Student: An arginine on a loop of our target, a Bacillus YopX family protein, meets both chains of an antibody Fv.

The target is: MSIIKIRYAFRHKETGNIELKTYSIGQLEGRPARKLSPVFCEEFGYELINRDLYTGLKDKNGREIYDHDLAVFLGRTYTVCYFNGYYALTLNSSNINCIPLNSGIQIEVIGDVYQKPKVLGGAKR

The starting Fv is: VH: QITLKESGPTLVKPTQTLTLTCTVSGFSLTLFQVHWIRQPPGKALEWLGVIYYDGDLDYNAAFMSRLTITKDNSKNQVVLTMNNMDPVDTATYYCARWADILFAFLYWGQGTLVTVSS VL: DIQMTQSPSSLSASVGDRVTITCKASQDIDENLAWYQQKPGKAPKLLIYDASKRFTGVPDRFSGSGYGTDFTFTISSLQPEDIATYFCQQGYSEPFTFGQGTKLEIK

Computed backbone of the complex, before any changes:
Amino acid sequence: MSIIKIRYAFRHKETGNIELKTYSIGQLEGRPARKLSPVFCEEFGYELINRDLYTGLKDKNGREIYDHDLAVFLGRTYTVCYFNGYYALTLNSSNINCIPLNSGIQIEVIGDVYQKPKVLGGAKR
Amino acid sequence: QITLKESGPTLVKPTQTLTLTCTVSGFSLTLFQVHWIRQPPGKALEWLGVIYYDGDLDYNAAFMSRLTITKDNSKNQVVLTMNNMDPVDTATYYCARWADILFAFLYWGQGTLVTVSS
Amino acid sequence: DIQMTQSPSSLSASVGDRVTITCKASQDIDENLAWYQQKPGKAPKLLIYDASKRFTGVPDRFSGSGYGTDFTFTISSLQPEDIATYFCQQGYSEPFTFGQGTKLEIK
Repeated sequence: MSIIKIRYAFRHKETGNIELKTYSIGQLEGRPARKLSPVFCEEFGYELINRDLYTGLKDKNGREIYDHDLAVFLGRTYTVCYFNGYYALTLNSSNINCIPLNSGIQIEVIGDVYQKPKVLGGAKR
Repeated sequence: QITLKESGPTLVKPTQTLTLTCTVSGFSLTLFQVHWIRQPPGKALEWLGVIYYDGDLDYNAAFMSRLTITKDNSKNQVVLTMNNMDPVDTATYYCARWADILFAFLYWGQGTLVTVSS
Repeated sequence: DIQMTQSPSSLSASVGDRVTITCKASQDIDENLAWYQQKPGKAPKLLIYDASKRFTGVPDRFSGSGYGTDFTFTISSLQPEDIATYFCQQGYSEPFTFGQGTKLEIK
């Protein structure tokens, strides 16, 4: 039950700023997350642009790995993507020569496709 | 532009029923949830309950036997009713609006002090 | 219910000092922690959300950090107008709960 998490990605319509909000299954079933306002993000000028599932895996530093994360493996940067029942490290979001993601792979999450690596150090995951 | 204002009696006798009205402006009660929170003098804030945009309710279990929250969307009013008041219920009562993107209370009323004494 | 334990309960400091206040949650709340400032006779004012993000218009001297159960609020250089009581609040689950507050005074 605790391994179910969804990361909502919001973009500010005017500034382009990104807000990432992660919800666990407990929060989604609890009233604050489940009873979100119909205008949830729009009050502050944000729009929802994506929902990323937690892969169930953590990187070498204990950081949770989400769909659409950017990760380094063996010196190369990949995008985490879901293909036909599994998550994989991909180049250009392509399933050609992708590397299946499993608990035996030592990767490091460095960012996501929304904020890129140089803004990874923000207050959000 | 967004405001909440609590109104009602400031003095209540033990065992009486407290009724407070939160009048809101600058947002629609059909779109946003309003919470009631109180602060006993010198003590921590205590969350009492919420009425959601769709009229669903949730109450703090510690108060739910005595607590009723209702609203009138057309009048922009949220009403707190608390039965069987006791001197320990002396507190400043706030209504507040939750901001979902913040997971926090961004807009608060000014609060109203309710004293419960003989 | 998630209990929030805040320390210290009161603090006296000089203008220009670095001030640190802590909150501990009785269970893991991820980053779902807000900090408020409350001046006498006024409603709380939101300063920090998501443990470390400053709300719009909040001066840079206010900051927060933490994840899980242990959270810290810092005023980097105390100003005279910062006299207030400061509270943490968990936003993880209902009932939402608050720290008992830290009363900050200027020497």

How should I read the contacts around that arginine, R31?

Tutor: Binder residues are marked heavy or light, target residues are unmarked, and numbering is sequential along each chain. All structures and binding effects here are computed predictions, not experimental findings.

Student: In the first trial, does heavy W98M undermine what the starting design does well?

Tutor: Yes, predicted binding weakens, so tryptophan stays. This CDR-H3 residue has no stable target contact, yet with methionine the complex cannot be placed reliably. Perhaps the ring supports the loop's shape.

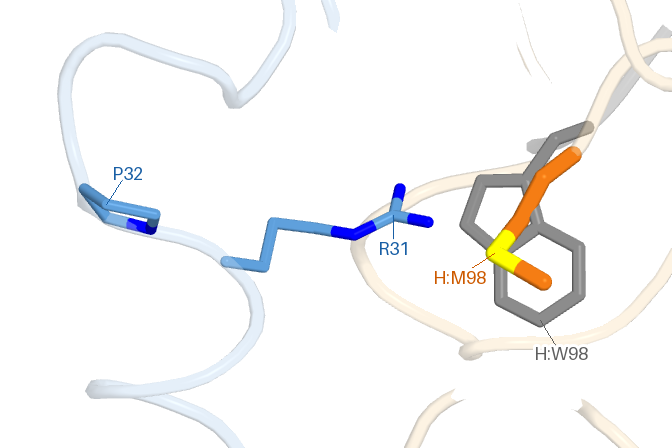
Heavy W98M near R31 and P32, with the old side chain gray, the new one orange and target residues blue. The close-ups each come from a single predicted structure, whose polar contacts are dashed; some don't hold up in repeat predictions, and the text doesn't count them.

Student: If we make heavy D100G and I101V, do we lose affinity?

Tutor: Yes, predicted affinity falls, and both are dropped. In CDR-H3, heavy D100 rests against L36 and F40 and hydrogen-bonds to the S37 backbone. Heavy I101 touches E19, K21, F44 and Y46. The variant's pose is uncertain; smaller side chains may underfill this surface, but neither mutation can be blamed alone.

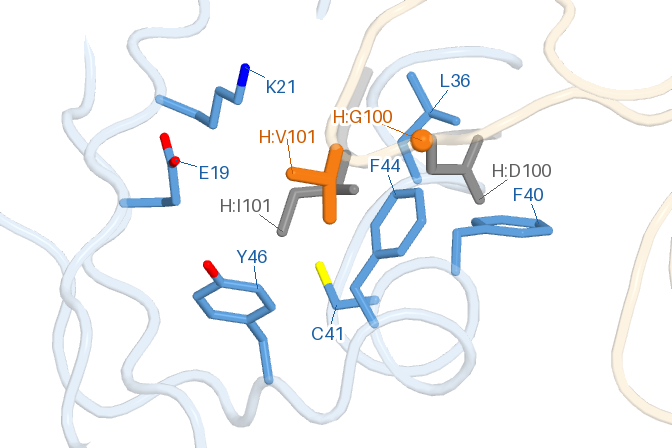
Heavy D100G and I101V with K21, L36, F40, F44 and Y46.

Student: Is binding gained or reduced with heavy Q33N and light D30M?

Tutor: Gained, in the prediction, and both carry forward. In CDR-H1, heavy Q33 only grazes K35, whereas asparagine hydrogen-bonds to its backbone. In CDR-L1, light D30 hardly reaches K5 and Q27, whereas the longer, nonpolar methionine lies along K5, T22, Y23 and S24. Either change could supply the gain.

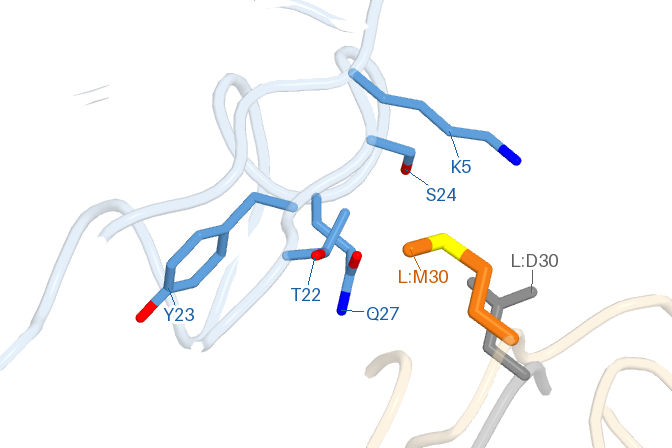
Light D30M with K5, T22, Y23, S24 and Q27.

Student: Does heavy I101L improve affinity over the best design so far?

Tutor: Yes, modelled affinity improves, and leucine is kept. In this background both isomers contact F10, F44 and Y46 and hydrogen-bond through their backbone to K21. Neighbouring heavy L102 now reaches F44. Leucine's branching may fit this aromatic patch more comfortably.

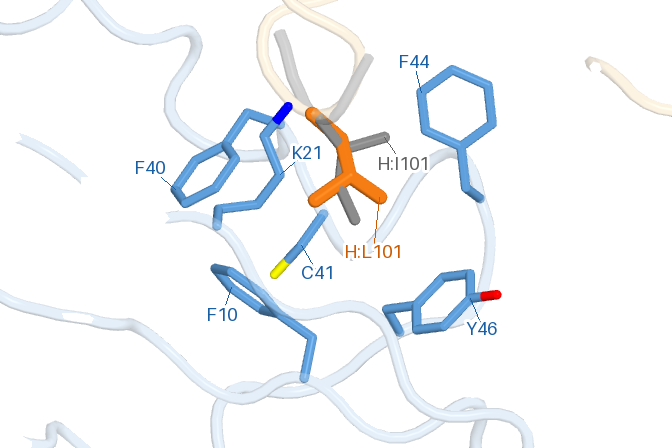
Heavy I101L with F10, K21, F44 and Y46.

Student: Would the Fv bind better or worse after light E31R?

Tutor: Far worse, by prediction, so glutamate stays. This CDR-L1 position goes from brushing T22 to hydrogen-bonding with it. Although some contacts appear elsewhere, heavy Y52 loses its packing against R31, heavy W98 against P32 and light Y49 against E19. The charge reversal may shift the wider interface.

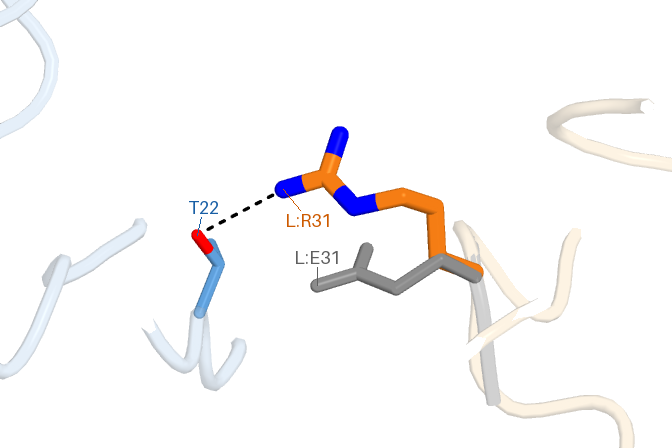
Light E31R beside T22.

Student: Do heavy R97E and light E94M undermine the best design so far?

Tutor: Yes, predicted binding suffers badly, and neither is kept. Heavy R97 in CDR-H3 forms a salt bridge with E43, which a like-charged glutamate cannot replace. Light E94 in CDR-L3 lies against R31, their backbones hydrogen-bonded, while methionine scarcely touches it. Both losses plausibly contribute.

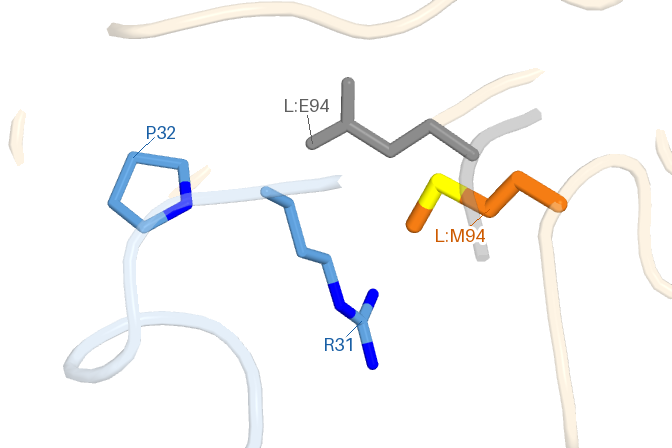
Light E94M with R31 and P32.

Student: If we make heavy L101G, do we lose affinity?

Tutor: Yes, computed affinity falls sharply, so leucine remains. No dependable pose emerges. Glycine has no side chain to offer F10, F44 and Y46, and it may also loosen CDR-H3.

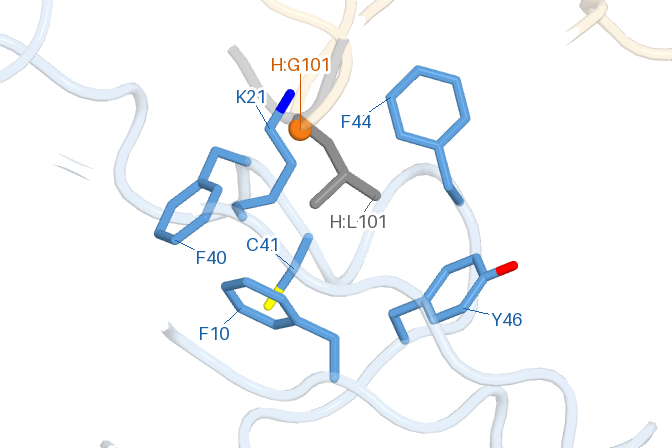
Heavy L101G laid onto the earlier design's pose, with F10, F44 and Y46.

Student: Is binding gained or reduced with light M30Y and E94Y?

Tutor: Greatly reduced, in the prediction, and the pair is discarded. Bulky rings replace the methionine along K5 and T22 to S24 and the glutamate against R31. With no trustworthy pose, this trial cannot tell us which is responsible.

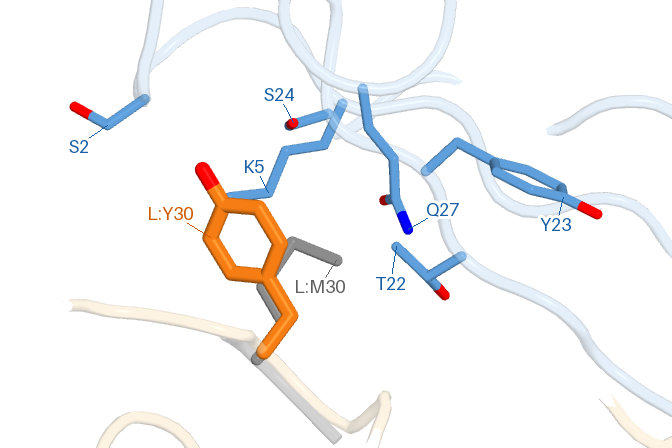
Light M30Y laid onto the earlier design's pose, with K5, T22, Y23 and S24.

Student: Do heavy L57E and D100W improve affinity?

Tutor: No, predicted affinity drops, and neither stays. Heavy position 57 in CDR-H2 keeps its backbone hydrogen bond to R31. Heavy W100 still covers L36 and F40 and adds P32, but gives up aspartate's bond to the S37 backbone. Light E94 also loses its backbone bond to R31. Extra bulk may not repay those polar contacts.

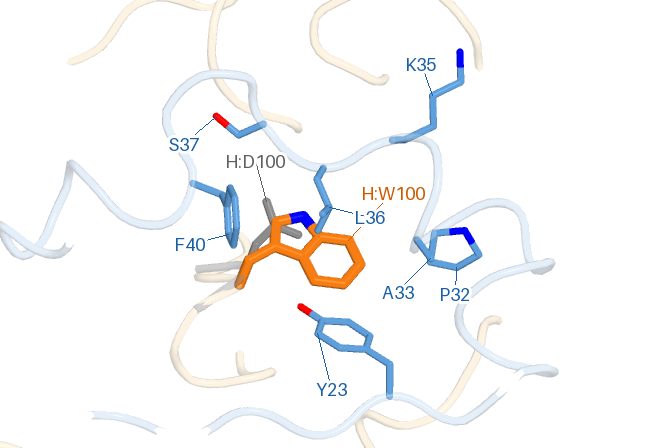
Heavy D100W with P32, L36, S37 and F40.

Student: Would the Fv bind better or worse after light T56W and E94Y?

Tutor: Better, as modelled, and both carry forward. Light T56 in CDR-L2 has no lasting contact, but tryptophan reaches the rings of F44 and Y46. Light Y94 gives up the backbone bond to R31 and lies against both R31 and P32, while heavy D58 gains a salt bridge to R31. Broad rings plausibly suit both surfaces, though their contributions cannot be separated.

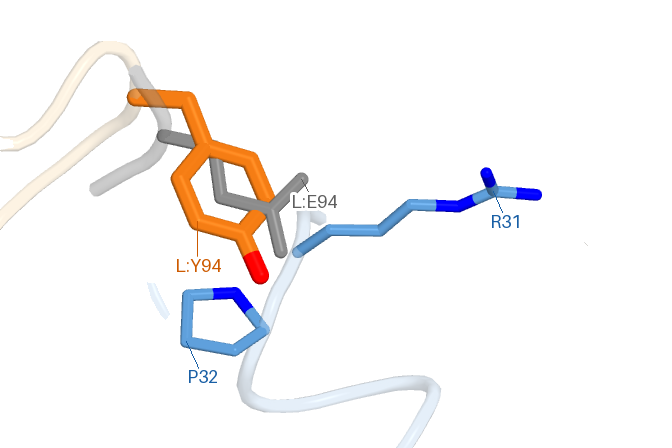
Light E94Y with R31 and P32.

Student: Does light M30Y alone undermine the best design so far?

Tutor: Yes, predicted binding is far weaker, so methionine stays. Tyrosine only skims I3 and K5, abandoning T22 to S24. Hydrogen bonds from light Y67 to E64 and light Y92 to S24 also vanish. A rigid ring apparently cannot follow this surface as methionine does, which may explain the earlier double-tyrosine result too.

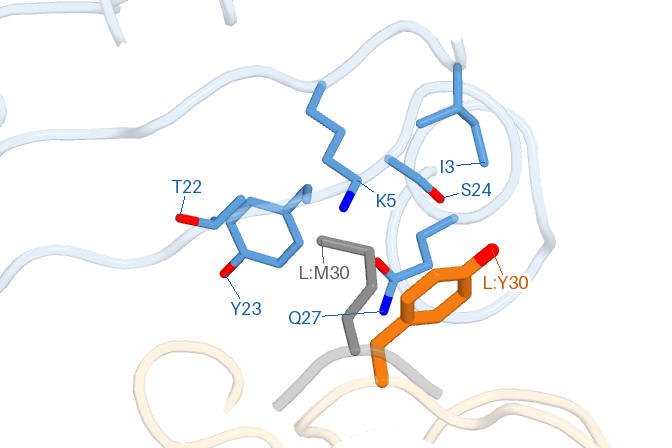
Light M30Y with I3, K5, T22, Y23 and S24.

Student: If we make heavy Y53W and light F55L, do we lose affinity?

Tutor: No, expected affinity is about the same, and the pair is not adopted. In CDR-H2, tryptophan keeps tyrosine's contact with P38 and trades K35 packing for a hydrogen bond to the L36 backbone, perhaps an even exchange. Light position 55 in CDR-L2 makes no persistent contact either way.

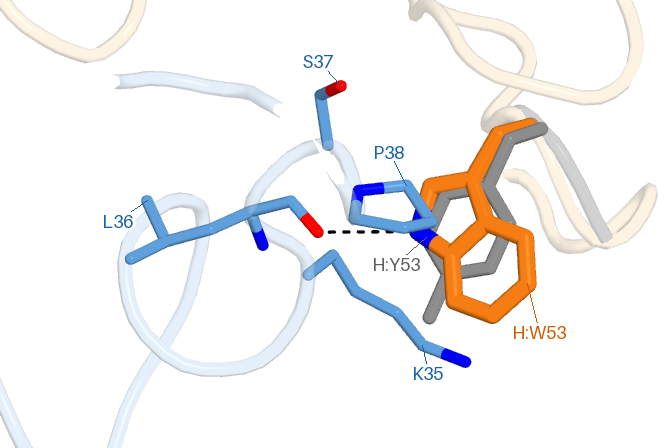
Heavy Y53W with K35, L36, S37 and P38.

Student: Is binding gained or reduced with heavy D54R and D100E?

Tutor: Neither; predicted binding is similar, so both aspartates stay. In CDR-H2, heavy R54 forfeits the K35 salt bridge and merely brushes R34. Heavy E100 keeps L36 and F40 and loses the S37 bond, but hydrogen-bonds to Y23 and forms a salt bridge with R31, as heavy D56 loses its own. Gains and losses may cancel.

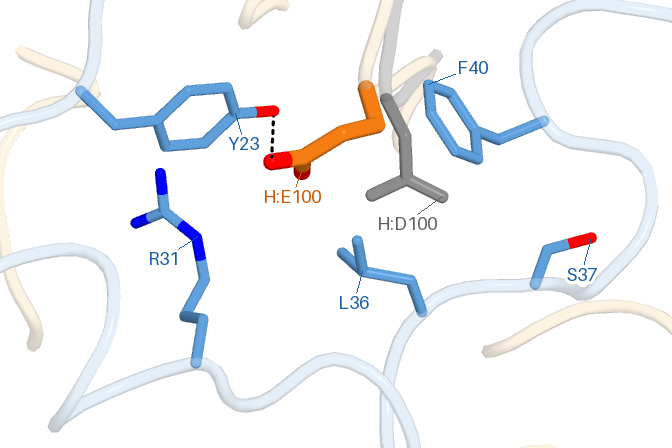
Heavy D100E with Y23, R31, L36, S37 and F40.

Student: Does heavy G55D improve affinity?

Tutor: No, computed affinity is steady, and glycine is retained. Neither residue engages the target consistently from this CDR-H2 position, so the added charge seems to find no partner.

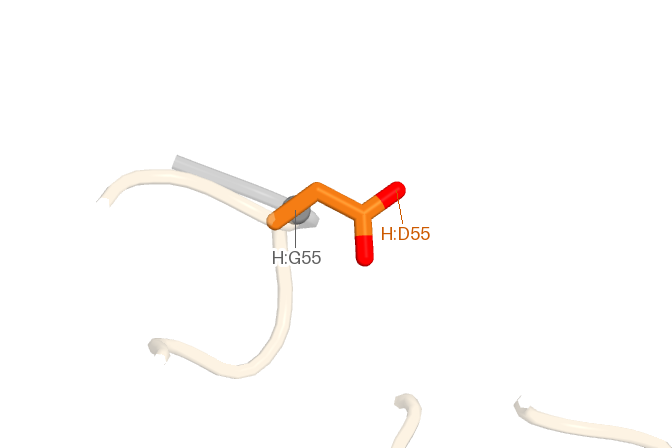
Heavy G55D, with no target residue close enough to be drawn.

Student: Which design is best overall?

Tutor: The one carrying heavy Q33N and I101L with light D30M, T56W and E94Y. It is predicted to bind far better than the start, with a confidently modelled interface.

Its sequence is: VH: QITLKESGPTLVKPTQTLTLTCTVSGFSLTLFNVHWIRQPPGKALEWLGVIYYDGDLDYNAAFMSRLTITKDNSKNQVVLTMNNMDPVDTATYYCARWADLLFAFLYWGQGTLVTVSS VL: DIQMTQSPSSLSASVGDRVTITCKASQDIMENLAWYQQKPGKAPKLLIYDASKRFWGVPDRFSGSGYGTDFTFTISSLQPEDIATYFCQQGYSYPFTFGQGTKLEIK

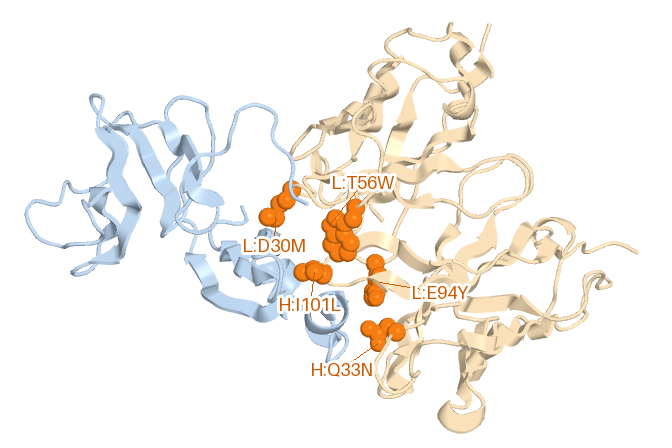
The whole final complex, with the target pale blue, the binder pale orange and side chains that differ from the start as orange spheres.

Student: What does this target want from a binder?

Tutor: The predictions favor nonpolar cover for its aromatic patch: leucine at heavy 101 against F10, C41, F44 and Y46, with light W56 alongside. They favor flexible methionine at light 30 along T22 to S24, tyrosine at light 94 against R31 and P32, and asparagine at heavy 33 for the K35 backbone. Support for light W56, light Y94 and heavy N33 comes only from paired mutations.

They also favor complementary charges: heavy D54, D56 and D58 around R31 and K35, heavy R97 facing E43, light D50 facing K21 and light K53 facing E19. An acid appears to suit heavy 100.

They argue against glycine at heavy 101, tyrosine at light 30, arginine at light 31 and methionine at heavy 98. Less certainly, since other mutations accompany them, they also disfavor glutamate at heavy 97 and glycine or tryptophan at heavy 100.